# Designing a minibinder for ribosomal protein L7Ae

A glycine lies in one helix of this binding site, and with no side chain it leaves the backbone open to a partner. The target is ribosomal protein L7Ae from Selenomonadaceae, and the binder is a helical protein of 63 residues.

Target sequence: MKDEKIVNLLSMAQRAGRVASGDTAAREAFSGHKAKCVILARDAAEDTKKLYRNMAEKAGIPVYEAMDKESLGNAIGKAQRAAAVLLDRGFSDALKKRLESNQ

Starting binder: MSIEEIFERLSSAKSDAELIDILEELAETLNASEFRQLMMRAAKKGKRRVFKYLYYYYISMVD

All structures and changes in binding described here are computed, and none has been confirmed by measurement.

The glycine is the target's Gly90. Its helix also carries Phe91, Asp93, Ala94, Lys97 and Arg98, with Asp88 in the preceding loop. Another target helix supplies Leu9, Met12, Arg15 and Ala16, followed by Arg18 in a loop. The binder meets this surface with helices 2 and 4. Every mutation is made in the binder, on the best design so far.

## Ala17Gln, Ile20Glu and Asp63Glu

Introducing these mutations sharply decreases predicted affinity, and they are dropped. In helix 2, Ala17 originally rests against the target's Asp93 and Ala94, and Ile20 against Gly90, Phe91 and Ala94, while the terminal Asp63 grazes Arg15. The variant cannot be placed reliably. Burying a charge at position 20 could be costly, but its effect is not isolated.

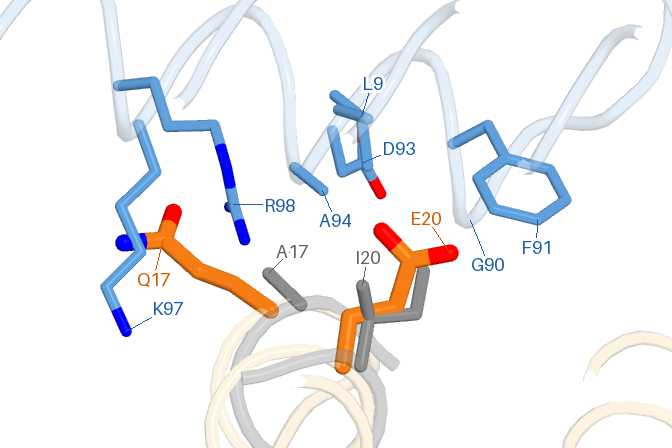
Ile20Glu and Ala17Gln laid onto the earlier pose near the target's Gly90, Phe91 and Ala94, with old side chains gray, new ones orange and target residues blue. Here and below, any dashes link polar atoms that lie close in one sampled model; the text counts only contacts that most of the models share.

## Asp63Asn

Modeling suggests that the binder gains affinity upon Asp63Asn, which is carried forward. The side chain loses its negative charge but keeps its size. Both versions only brush the target's Arg15, so the contacts do not explain the gain.

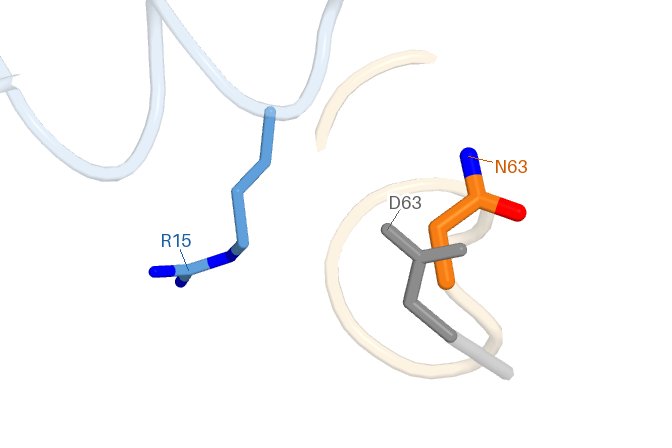
Asp63Asn beside the target's Arg15.

## Tyr56Trp

For Tyr56Trp, the computed result is a loss relative to the best design so far. In helix 4, tryptophan keeps tyrosine's contacts with the target's Ala16, Arg18 and Phe91 and adds Asp88. However, the binder's Tyr53 stops nestling against Gly90, and its Ile59 leaves Ala16. The larger ring may displace its neighbors, and tyrosine stays.

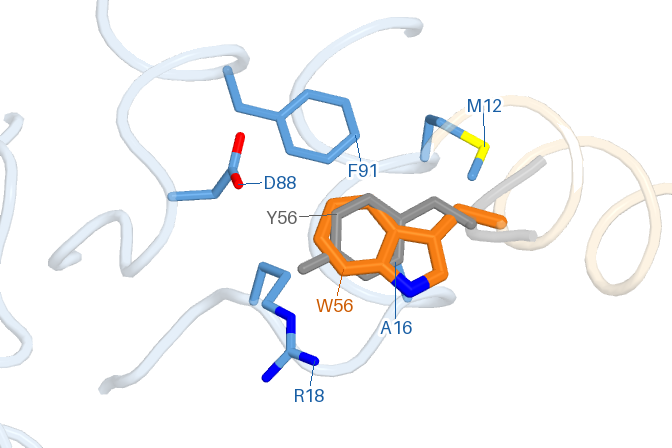
Tyr56Trp with the target's Ala16, Arg18, Asp88 and Phe91.

## Ser12Ala

When Ser12Ala is introduced, predicted binding is essentially unchanged. This binder position lies in helix 1, and neither side chain makes lasting contact with the target. Serine is kept.

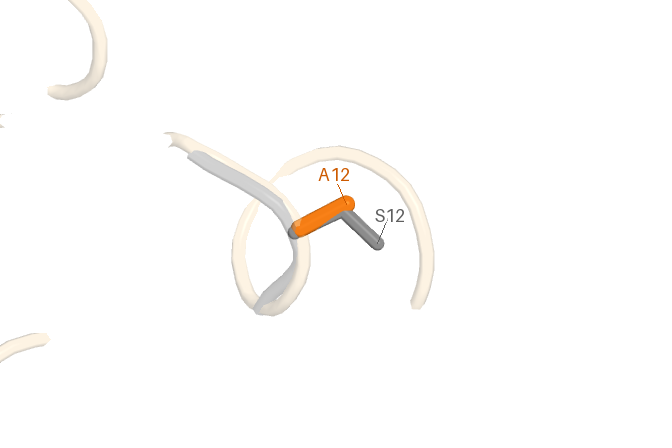
Ser12Ala, with no target residue close enough to draw.

## Glu24Tyr, Tyr53Phe and Ile59Val

According to the model, these mutations greatly decrease binding, leaving no dependable pose, and they are discarded. Beforehand, Glu24 forms a salt bridge with the target's Arg98, and Ile59 leans on Ala16. Tyr53 lies against Asp88 and Gly90, hydrogen bonding to Asp88 and the Gly90 backbone. Phenylalanine lacks tyrosine's hydroxyl, a plausible cost, though the other mutations may contribute.

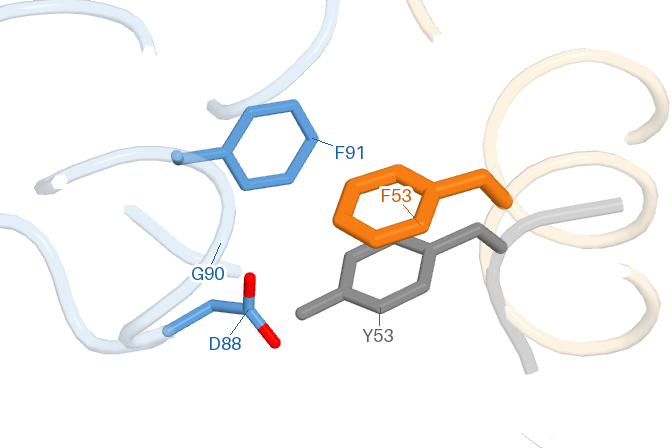
Tyr53Phe near the target's Asp88, Gly90 and Phe91.

## Glu24Ala, Ile59Leu and Asn63Leu

Introducing this trio lowers predicted affinity, so it is not kept. Ala24 cannot form glutamate's salt bridge and only skims the target's Arg98. Leu59 trades firm contact with Ala16 for glancing contact with Arg15 and Ala16, while position 63 still just brushes Arg15. The loss cannot be assigned to any one mutation.

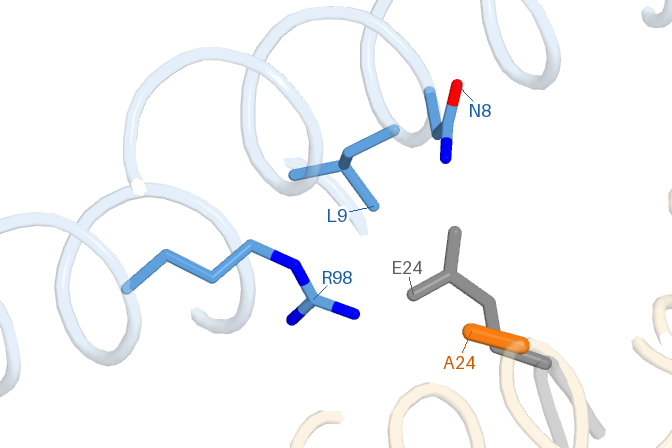
Glu24Ala near the target's Asn8, Leu9 and Arg98.

## Asp16Asn, Lys52His and Ser60Trp

Modeling suggests that the binder loses much of its affinity with these mutations, and none is retained. Originally, the binder's Asp16 touches the target's Gly90, and Lys52 forms a salt bridge with Asp88. Ser60 fits against Met12 and Arg15, making a backbone hydrogen bond to the latter. The variant's placement is uncertain. Tryptophan may be too bulky, or the mostly neutral histidine a poor partner for Asp88.

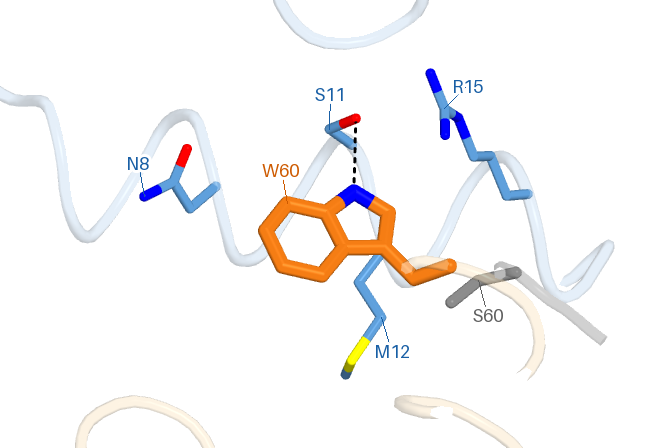
Ser60Trp near the target's Asn8, Ser11, Met12 and Arg15.

## Asp21Glu

For Asp21Glu, the predicted result is parity with the best design so far. The longer acid in helix 2 keeps a salt bridge to the target's Arg98 and exchanges Lys97 for Lys5, while the binder's Ser60 loses its hydrogen bond to Arg15. Either acid seems to suit this basic patch, and aspartate remains.

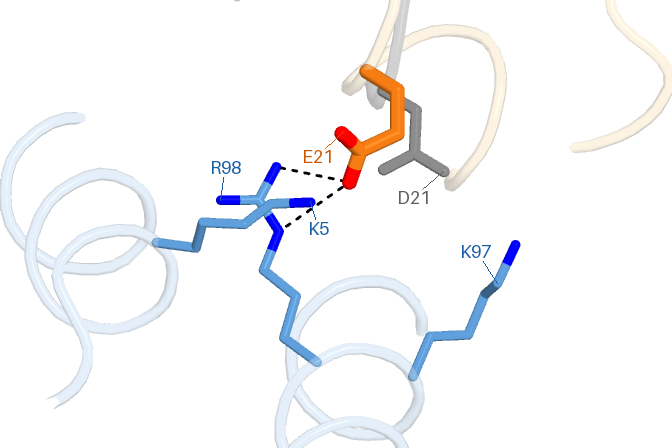
Asp21Glu with the target's Lys5, Lys97 and Arg98.

## Ile20Trp, Asp21Gln and Tyr53Ile

When these mutations are introduced, computed binding is severely weakened, and they are set aside. No trustworthy pose emerges. Tryptophan may crowd the target's Gly90, Phe91 and Ala94, glutamine cannot form salt bridges with Lys97 and Arg98, and isoleucine cannot replace Tyr53's side-chain hydrogen bonding. Any of these could matter.

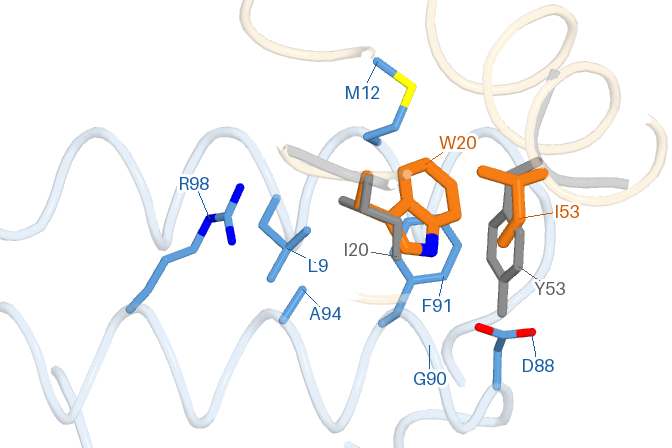
Ile20Trp and Tyr53Ile laid onto the earlier pose near the target's Asp88, Gly90, Phe91 and Ala94.

## Tyr56His

According to the model, Tyr56His greatly decreases binding and is not kept. Histidine still reaches the target's Ala16, Arg18 and Phe91, but the binder's Ile59 loses Ala16, as it does with tryptophan here. Both a smaller and a larger ring fare worse, suggesting that tyrosine's shape suits this spot.

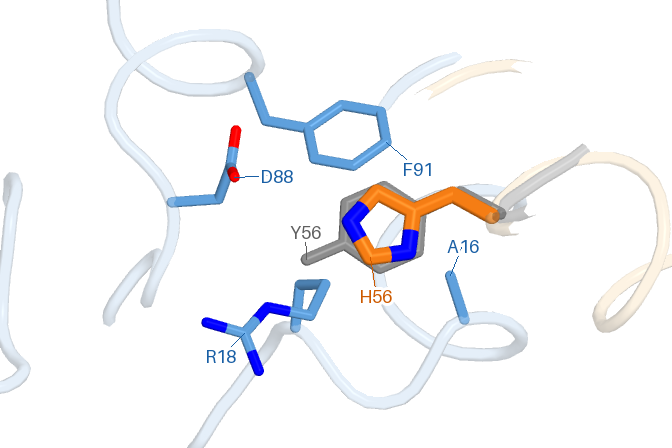
Tyr56His with the target's Ala16, Arg18, Asp88 and Phe91.

## Tyr57Leu

Introducing Tyr57Leu leaves predicted affinity about the same, so it is not adopted. In the best design so far, this helix 4 tyrosine contacts the target's Met12 and Phe91. Leucine keeps only Met12, which the binder's Glu24 now also meets. An aromatic ring appears dispensable here.

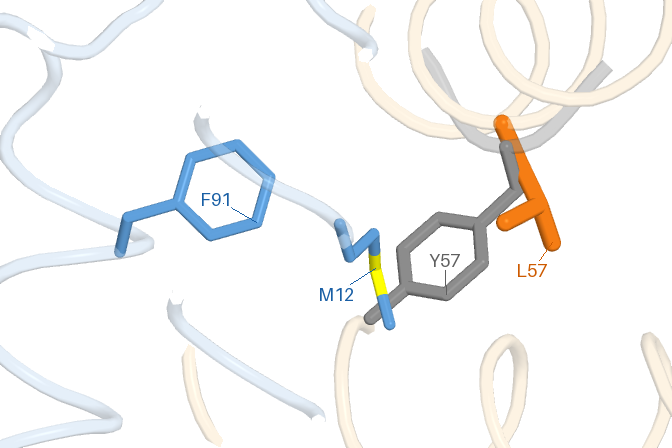
Tyr57Leu beside the target's Met12 and Phe91.

## Ser15Thr, Met40Arg and Tyr57Lys

Modeling suggests that the binder gains affinity with these mutations, and all are carried forward. Its positions 15, in a loop, and 40, in helix 3, have no stable target contact before or after. Lys57 gives up the target's Phe91 but stays against Met12, probably through its hydrocarbon stem. The contacts do not reveal which mutation helps.

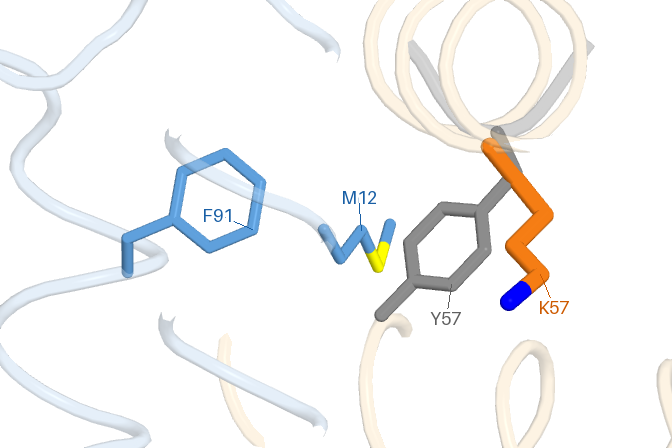
Tyr57Lys beside the target's Met12 and Phe91.

## Glu24Leu

For Glu24Leu, the computed result is a gain over the best design so far, and leucine is retained. By this stage Glu24 has no salt bridge and only grazes the target's Asn8, Leu9, Met12 and Arg98. Leucine settles against Leu9 and Met12. Covering these nonpolar side chains likely explains the gain, something the shorter alanine tried earlier does not achieve.

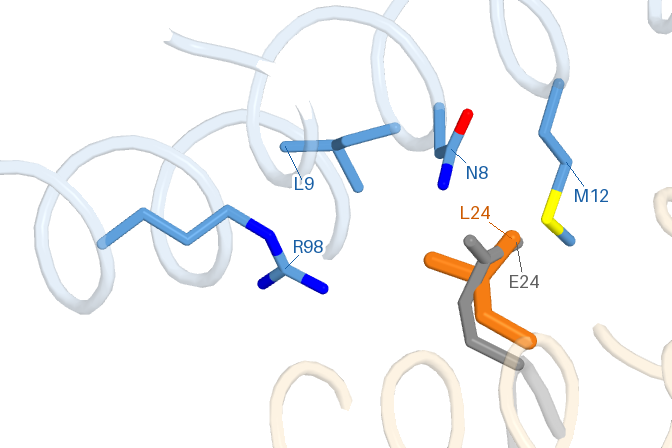
Glu24Leu with the target's Asn8, Leu9, Met12 and Arg98.

## Ile3Val, Lys57Tyr and Asn63Gln

When these mutations are introduced, predicted binding is greatly weakened, and they are dropped. Position 3 stays clear of the target, and position 57 still meets Met12. Asn63 by now hydrogen bonds to the target's Arg15 backbone, whereas the longer glutamine merely rests against Arg15. The binder's Tyr53 also loses its hold on Gly90, including the hydrogen bond. These lost bonds may explain the result, but no single mutation can be blamed.

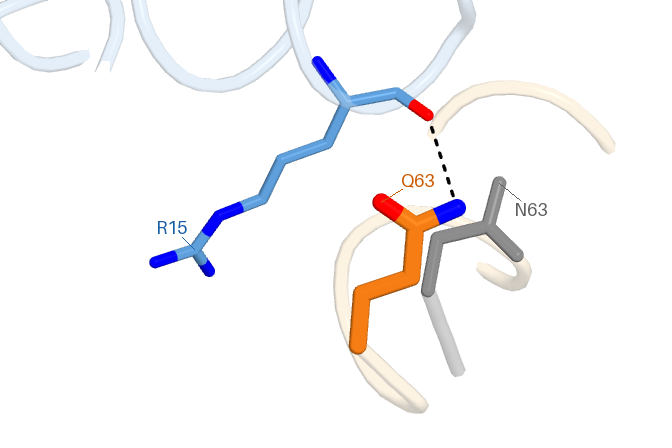
Asn63Gln beside the target's Arg15.

## Tyr53Arg

According to the model, Tyr53Arg drastically decreases binding, leaving the binder without a credible pose, so tyrosine stays. Arginine could in principle pair with the target's Asp88. It probably cannot reproduce the way tyrosine's rigid ring covers Gly90 while presenting a hydroxyl for hydrogen bonding. The earlier designs with phenylalanine or isoleucine here fit that reading.

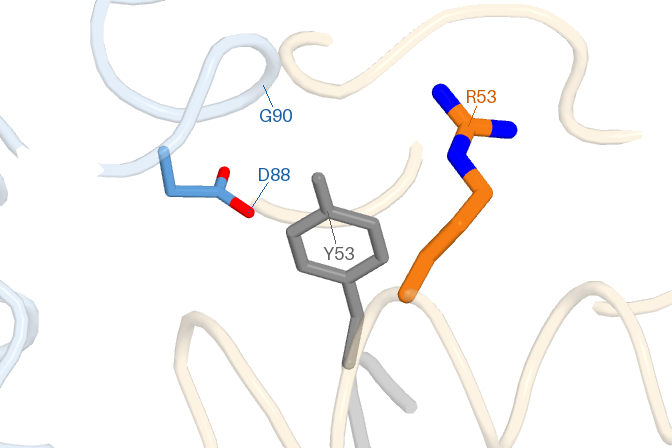
Tyr53Arg laid onto the earlier pose near the target's Asp88 and Gly90.

## Ser60Thr

Introducing Ser60Thr sharply decreases predicted affinity, and serine is kept. Threonine preserves the contacts with the target's Met12 and Arg15, including the backbone hydrogen bond. Yet the binder's Tyr53 no longer lies snugly on Gly90, and Asn63 loses its bond to Arg15. The extra methyl group may nudge helix 4 out of position.

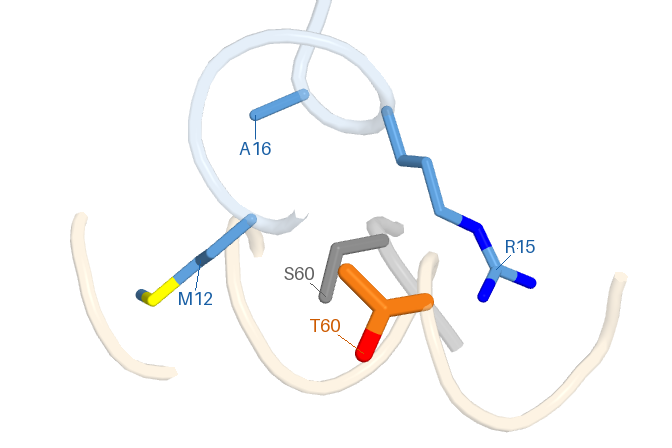
Ser60Thr with the target's Met12, Arg15 and Ala16.

## What this target wants from a binder

The best design overall carries Ser15Thr, Glu24Leu, Met40Arg, Tyr57Lys and Asp63Asn. It is predicted to bind far better than the starting binder, with a confidently modeled interface.

Final binder: MSIEEIFERLSSAKTDAELIDILLELAETLNASEFRQLMRRAAKKGKRRVFKYLYYKYISMVN

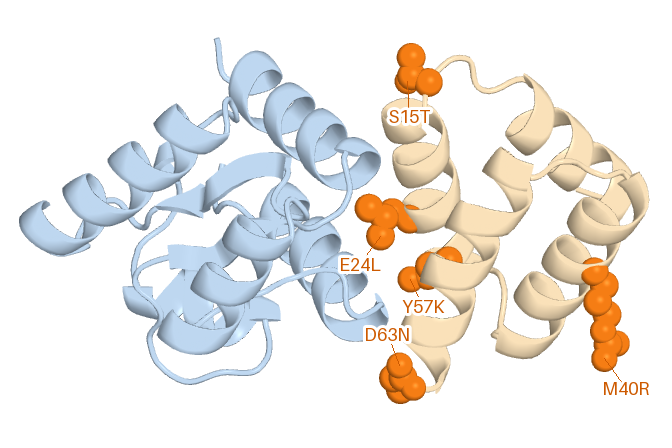
The final complex, with the target pale blue, the binder pale orange and side chains that differ from the start as orange spheres.

On helix 4, the predictions favor Tyr53 against the target's Asp88 and Gly90, Tyr56 against Ala16, Arg18 and Phe91, and a small Ser60 beside Met12 and Arg15. Position 57 is more tolerant, with lysine in the best design. At the binder's tip, they favor Asn63, which can reach the Arg15 backbone.

On helix 2, they favor leucine at 24 to cover the target's Leu9 and Met12, and accept either acid at 21 near Arg98. The binder's Ala17, Ile20 and Ile59 supply nonpolar contact, and Lys52 pairs with the target's Asp88, though these positions are changed only in combinations.

The predictions argue against replacing Tyr53, resizing the ring at 56 or enlarging Ser60. A mutation can keep all its own contacts and still cost its neighbors theirs.